# Side-chain swaps in a nanobody against a YceI family protein

The target was a YceI family protein from *Exilibacterium tricleocarpae*, possibly a single domain of it.

Target sequence: MKASWIKRICAMVALVATAGTAAADWQLDPSQSALYFASVKSDTIGEIHAFKTISGTMTKDGQVELLIDLASVETSIPIRNSRMKDMLFEVAKFPQARVSAKVDYPRFNQLGAGESLTQALSIDLELHDRRQTLQTEVQAVKLAGDRILVTAVRPILLNTGDFGLTEGVEKLRAIVQLPSISPMVPITINLVFARHTAP

Starting nanobody, numbered sequentially: QVQLQESGGGLVQPGGSLRLSCAASGSIFGILAMGWYRQAPGKQREQVATIRMLGDTNYADSVKGRFTISRDNAKNTVYLQMNSLKPEDTAVYYCNAGVILKSGGLVDSWGQGTQVTVSS

Predicted complex (target, then binder):
Amino acid sequence: MKASWIKRICAMVALVATAGTAAADWQLDPSQSALYFASVKSDTIGEIHAFKTISGTMTKDGQVELLIDLASVETSIPIRNSRMKDMLFEVAKFPQARVSAKVDYPRFNQLGAGESLTQALSIDLELHDRRQTLQTEVQAVKLAGDRILVTAVRPILLNTGDFGLTEGVEKLRAIVQLPSISPMVPITINLVFARHTAP
Amino acid sequence: QVQLQESGGGLVQPGGSLRLSCAASGSIFGILAMGWYRQAPGKQREQVATIRMLGDTNYADSVKGRFTISRDNAKNTVYLQMNSLKPEDTAVYYCNAGVILKSGGLVDSWGQGTQVTVSS
């Protein structure tokens, strides 16, 4: 009885005490989150597009990881959605954009409702066939219900040439007979993280 | 819904090498962090190495310089190259992954484990 009891207790304690790498403290709420990007055609005509499907987590060591489903691109024009998926993003080969960043977790976790902080971030972005590091600054605001809103303080600027997208942009330009499509893409984010309770 | 399958364990002499593999399968939208944990008889399970989605790694002090974790995102597979093995490395090695399901849920998935024995 004593040896059996000790073995059973040790086994249960070991199983309960070990948390996996997926022990996320926060999970992105996709219904309250948005990523928009702008395109500029013919030098002067701006249009706003979105990705509808974004997922992500923040762990207690401050790691933020986001997955963006590139097939969820929405431009309000169905043929343009199809063309961006097939010709620009090549979603059959590269279905997701992947984002990694590190935040100051103690500062994020200590926020009370209505409080905010600002942090400079290096964002690692894998998009298409390339990976680049982007510099930005985010504001985090603590919301009611144990949620955090994260926004970029300014638009994030992306050059399509840095991600191997030049050929795809040219294909899109040519098929609709535009004089130009800008390679510079402004991006805005509004991300809501909700507390995640791991089992 | 999600299965992690380890392979590559076995018996090896001190100073030898083994390479563990773990492939994830199922209704997967994406995989975040992946890692290897180990449990020796009578001890608690401990983290050995982890690797984030874009390649950031972390190692237990006891394995730094001897073990290398890597991943192939196209294959949903994580690897552990174990060099200069010691009798103290004898344990059951478990694969772990944070998985986002196609349904949107986040699950913390574990493999069943593979035995590594370093003869002494």

All structures, and all gains, losses and neutral effects described here, were computed rather than measured.

1. The first mutant carried Phe29→Tyr in CDR1, where the phenylalanine rested against target Leu67 and Asp69 and made a backbone hydrogen bond to target Gln96. In this binder, the swap was predicted to reduce binding. No reliable pose emerged, perhaps because the added hydroxyl did not fit there.

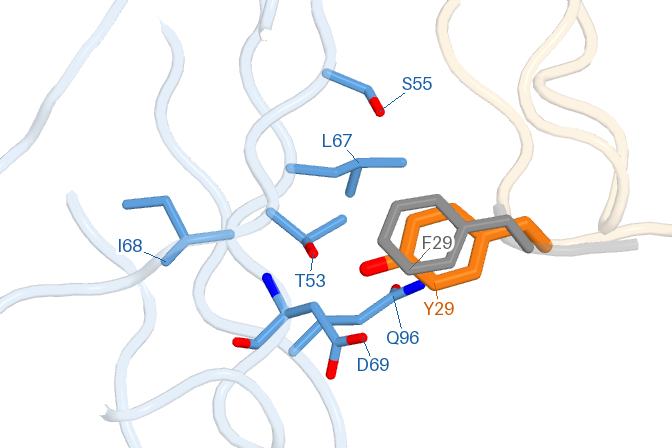
Phe29→Tyr near target Leu67, Asp69 and Gln96, with the old side chain gray, the new one orange and target residues blue. These views use one predicted model apiece and draw its polar contacts as dashes; the text goes by what most predictions agree on, which may be fewer bonds.

2. Asp56→Gly replaced a CDR2 carboxylate lying close to the like charge of target Asp124. All told, this mutant was predicted to bind more strongly, and it became the running best. Glycine made no lasting contact, but binder Ala33 gained a backbone hydrogen bond to target Glu65, while binder Met53 left target Leu67. Relief of the local repulsion probably helped.

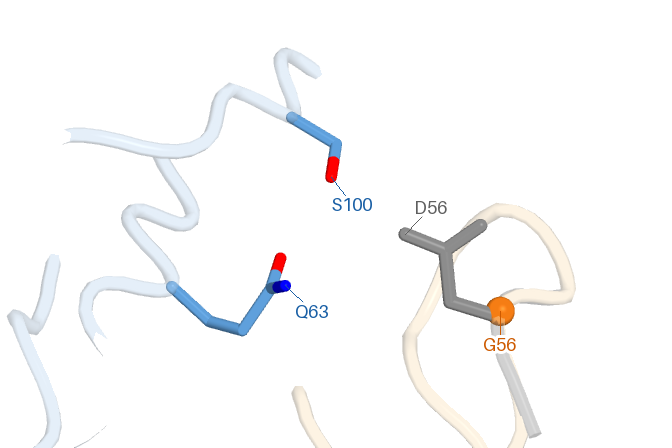
Asp56→Gly with target Gln63 and Ser100.

3. Leu32→Asn in CDR1 was combined with Ile100→Met and Asp108→Tyr in CDR3. The leucine had touched target Thr57 and Glu65, the isoleucine Ser55 and Leu67, and the aspartate Ala23. In predicted binding, the set fell far below the running best. It could not be placed with confidence, and this mutant alone could not apportion the blame.

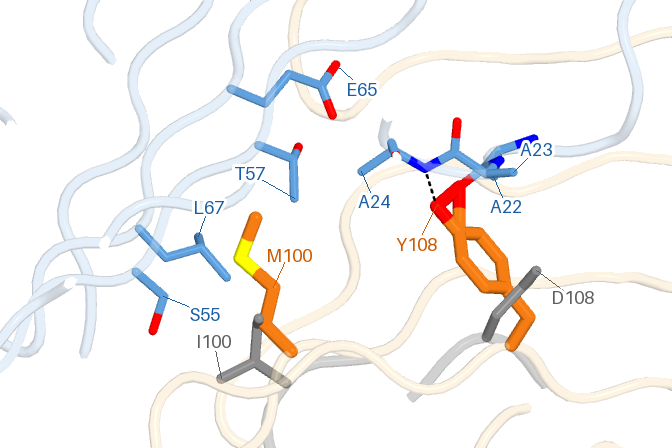
Asp108→Tyr and Ile100→Met near target Ala23, Ser55 and Leu67.

4. Leu54→Gln altered a CDR2 residue nestled among target Arg98, Ser100, Asp124, Glu126 and Arg131, with a backbone hydrogen bond to the last. Its computed effect was a sharp reduction in binding, leaving no dependable pose. Although these neighbors are polar, their carbon-rich stems may favor a nonpolar partner over an amide.

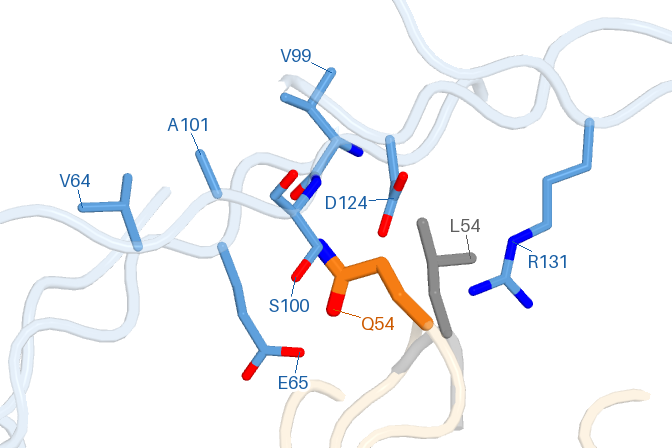
Leu54→Gln, laid onto the earlier pose, near target Ser100, Asp124 and Arg131.

5. Gly105→Pro changed a CDR3 position that had no persistent contact with the target. Carrying it, the binder was expected to attach far less firmly, and its placement became uncertain. Contacts did not explain this, but proline may have forbidden a loop shape that glycine allowed.

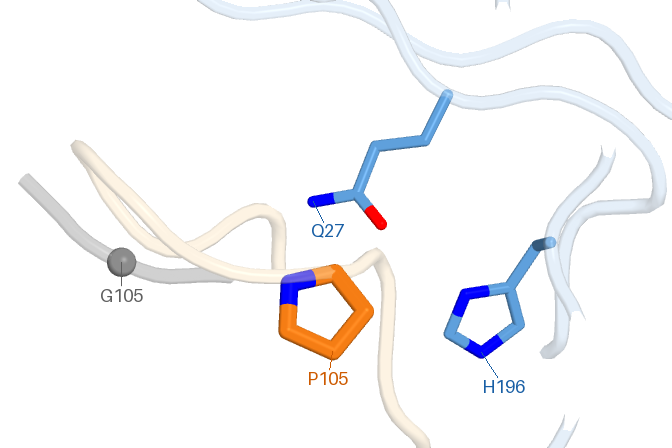
Gly105→Pro, laid onto the earlier pose, with target Gln27 and His196.

6. Leu106→Asn replaced a CDR3 side chain that leaned on target Gln27. In this binder, the swap lowered predicted binding. Asparagine only grazed target Gln27 and Thr57, and binder Tyr37 lost its hydrogen bond to the backbone of target Thr21. The small amide probably covered too little surface.

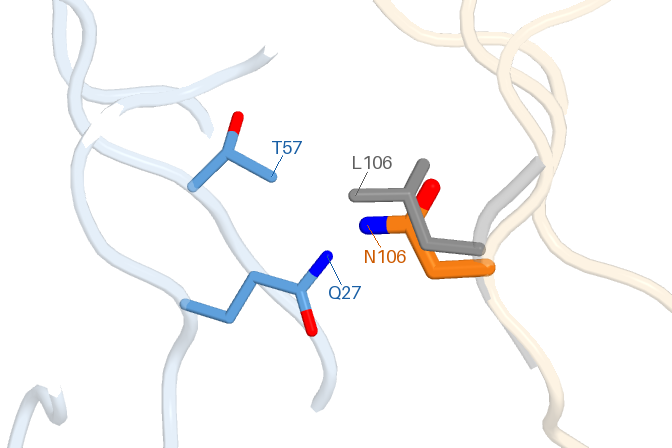
Leu106→Asn with target Gln27 and Thr57.

7. Ala97→Glu put a charge at the base of CDR3, where alanine had brushed target Ala22. Overall, the mutant was predicted to bind much more weakly. Glutamate found no stable partner and the pose shifted: binder Leu32 left target Glu65, and binder Tyr37 lost its contact with target Gly20 and its hydrogen bond to target Thr21. The position may have had little room for a long, charged group.

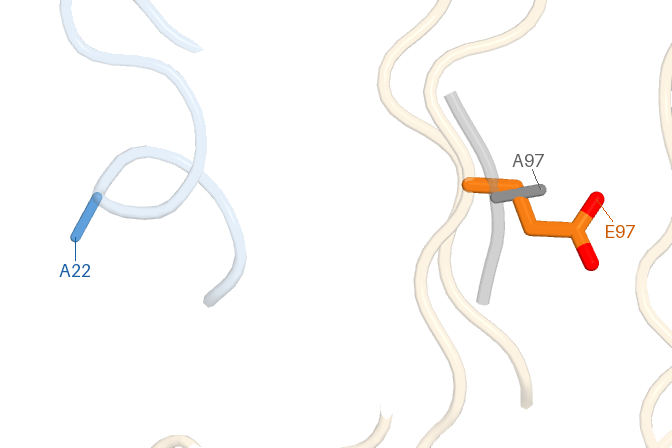
Ala97→Glu with target Ala22.

8. Leu106→Tyr returned to the CDR3 leucine beside target Gln27. This mutant outperformed the running best in predicted binding and took its place. Tyrosine lay against target Ala24, Gln27, Thr57 and His196 and hydrogen-bonded to the backbone of target Ala22 and Ala24, while binder Met53 regained target Leu67. A broad ring tipped with a hydroxyl seemed to supply both coverage and polar reach.

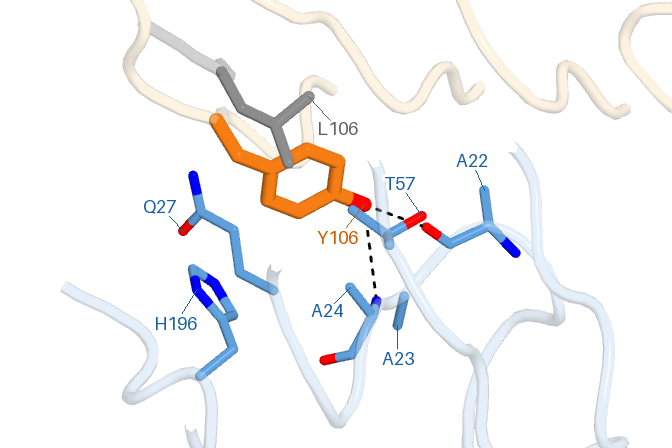
Leu106→Tyr with target Ala22, Ala24, Gln27, Thr57 and His196.

9. Gly30→Leu in CDR1 came with Asn96→Leu and Gly104→Ser in CDR3. The old residues made only glancing contacts: Gly30 with target Leu67 and Gln96, Asn96 with target Ala22, and Gly104 with target Gln27. Together the swaps greatly reduced computed binding, and no trustworthy pose resulted. Crowding or restricted loops were possible causes, but no swap could be singled out.

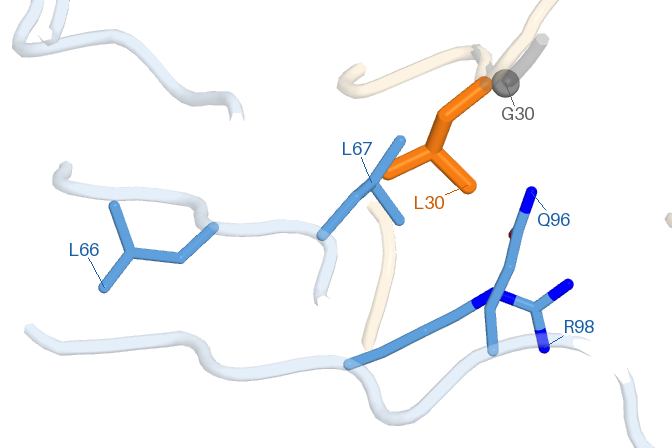
Gly30→Leu, laid onto the earlier pose, near target Leu67, Gln96 and Arg98.

10. Gly30→Ser and Asn96→Phe revisited two of those light contacts, alongside Ile100→Thr, whose isoleucine met target Ser55 and Leu67. With these swaps, the binder was expected to hold far less firmly. Its pose was unresolved. Lost nonpolar surface at binder position 100 or added bulk at the other two could each have contributed.

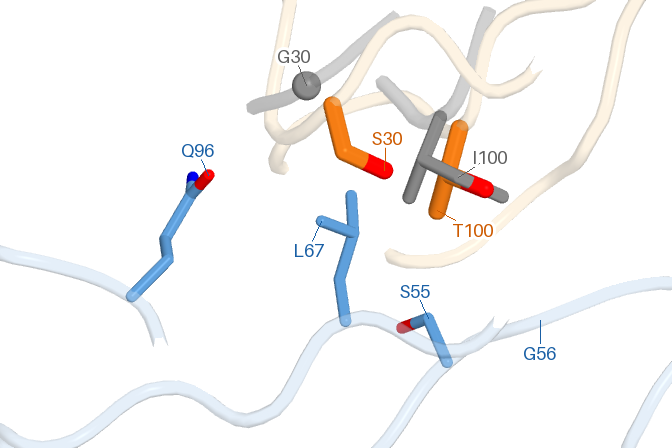
Ile100→Thr and Gly30→Ser, laid onto the earlier pose, near target Ser55, Leu67 and Gln96.

11. Tyr106→Met exchanged the CDR3 ring that spanned target Ala24, Gln27, Thr57 and His196 and bonded to the backbone of target Ala22 and Ala24. In this binder, the swap was predicted to cut binding severely. Methionine kept only target Gln27 and Thr57, with neither hydrogen bond, and binder Asp108 left target Ala23. A flexible nonpolar chain apparently could not replace the ring and its hydroxyl.

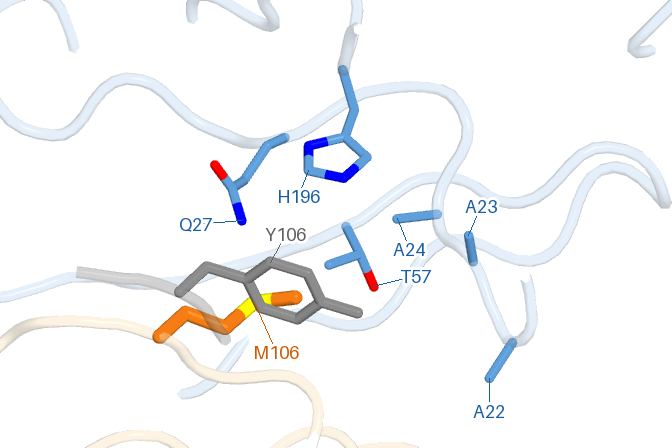
Tyr106→Met with target Ala22, Ala24, Gln27, Thr57 and His196.

12. Gly30→Trp was made alone, at the CDR1 glycine that skimmed target Leu67 and Gln96. All told, modelled binding was much weaker, with no credible pose. The indole may have been too large, or the loop may have needed glycine's flexibility, which would also fit the earlier mutants containing leucine or serine here.

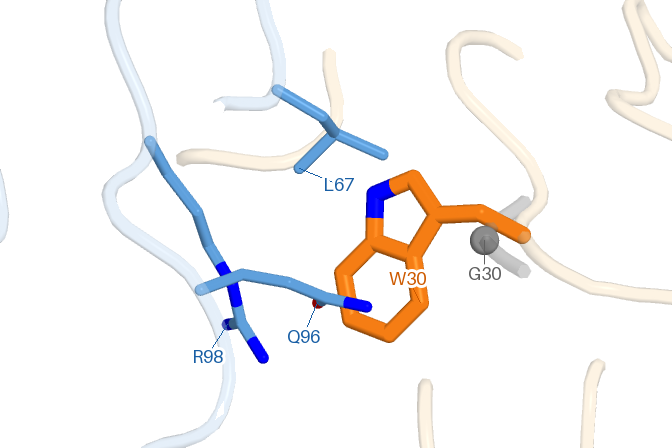
Gly30→Trp with target Leu67, Gln96 and Arg98.

13. Leu54→Phe enlarged the CDR2 residue seated among target Arg98, Ser100, Asp124, Glu126 and Arg131. Its predicted binding roughly matched the running best, which was retained. The ring kept those neighbors but lost the backbone hydrogen bond to target Arg131, and binder Tyr106 lost its bond to target Ala22. Set beside the glutamine mutant, this suggested that nonpolar character mattered more than exact shape.

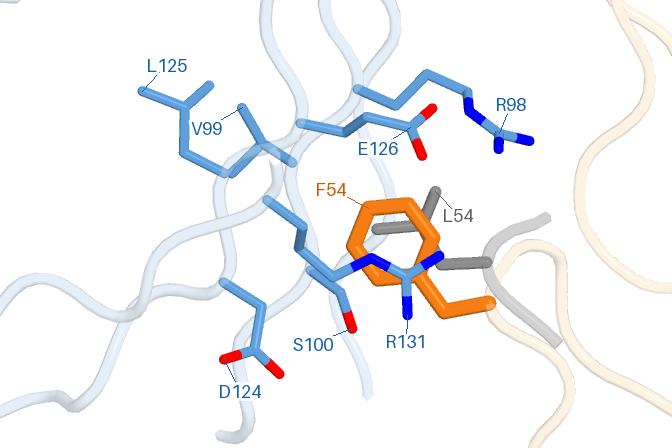
Leu54→Phe with target Arg98, Ser100, Asp124, Glu126 and Arg131.

14. Gly35→Gln in CDR1 joined Arg52→His and Gly56→Glu in CDR2. Neither glycine had a steady partner, while the arginine touched and hydrogen-bonded to target Gln63. The set boosted computed binding and became the running best. In a shifted pose, binder Gln35 and Asp108 bonded to the backbone of target Ala23. Binder His52 met target Thr59, Asp61, Gln63 and Glu65, hydrogen-bonding to both acids. Binder Glu56 lay against target Gln63, so an acid was tolerable here, perhaps because it avoided target Asp124. Binder Phe29 gained target Pro95, while binder Leu32, Ala33 and Tyr37 lost target Leu67, Ala22 and Gly20, respectively. The new hydrogen bonds plausibly outweighed these losses, though no single swap could be credited.

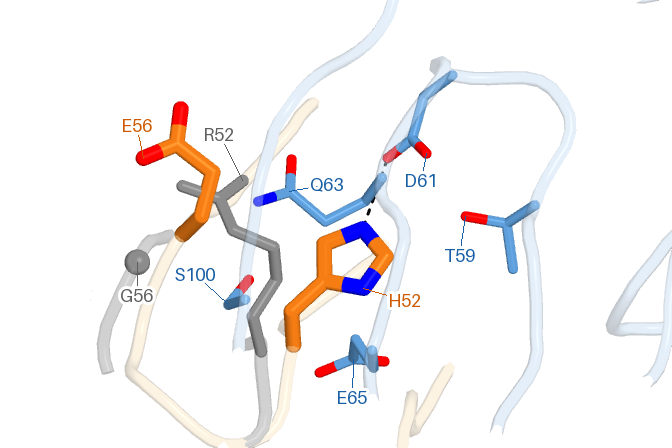
Arg52→His and Gly56→Glu near target Thr59, Asp61, Gln63 and Glu65.

15. Leu32→Asn was made alone, where the CDR1 leucine now covered target Gly56, Thr57 and Glu65. Carrying it, the binder was predicted to attach much less firmly, and no convincing pose was found. Asparagine probably removed an important nonpolar contact, which may also have hurt the third mutant.

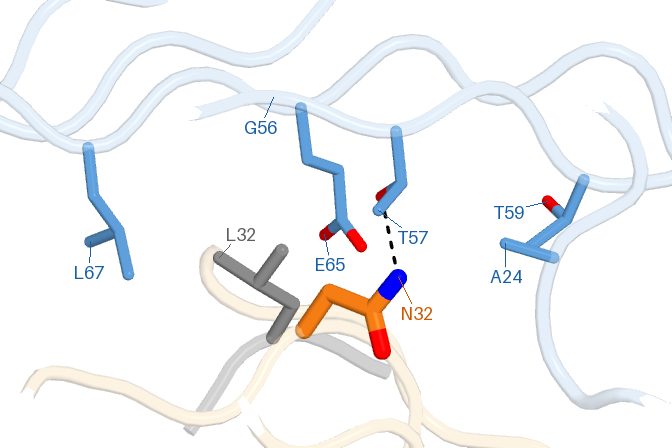
Leu32→Asn near target Gly56, Thr57 and Glu65.

The best design overall was the fourteenth mutant, which differed from the start by Gly35→Gln, Arg52→His, Asp56→Glu and Leu106→Tyr. It was predicted to bind far better than the starting nanobody, through a confidently modelled interface.

Final sequence: QVQLQESGGGLVQPGGSLRLSCAASGSIFGILAMQWYRQAPGKQREQVATIHMLGETNYADSVKGRFTISRDNAKNTVYLQMNSLKPEDTAVYYCNAGVILKSGGYVDSWGQGTQVTVSS

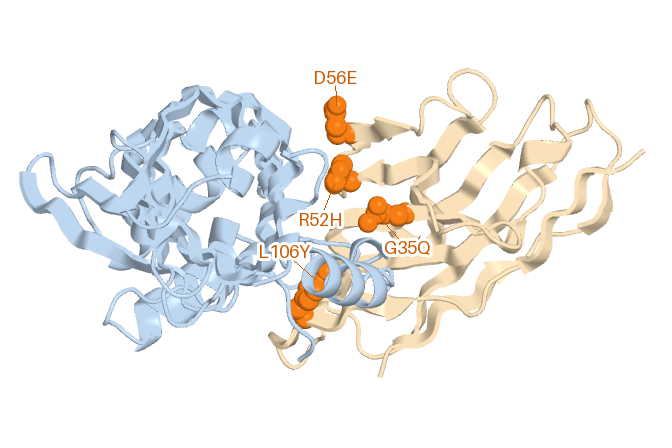
The final complex, with the target pale blue, the binder pale orange and side chains differing from the start as orange spheres.

The predictions favored nonpolar side chains on the target's strands: binder Phe29 at target Leu67, Asp69, Pro95 and Gln96, binder Leu32 at target Gly56, Thr57 and Glu65, and leucine or phenylalanine at binder position 54, between target Arg98 and Arg131. Binder Met53 and Ile100 also contributed contacts, but neither was tested alone. Position 106 did best with tyrosine, covering target Gln27, Thr57 and His196, although its hydrogen bonds did not persist in the final pose. Binder Gln35, His52 and Glu56 were favored as a group, the first two supplying hydrogen bonds to the target's Ala23 backbone and to its Asp61 and Glu65.

The predictions argued against an acid beside target Asp124 and, in the binder, against amides at 32, 54 or 106, methionine at 106, tyrosine at 29 and glutamate at 97. They also favored keeping binder Gly30 and Gly105, where tryptophan and proline were costly even though the glycines made little or no contact with the target.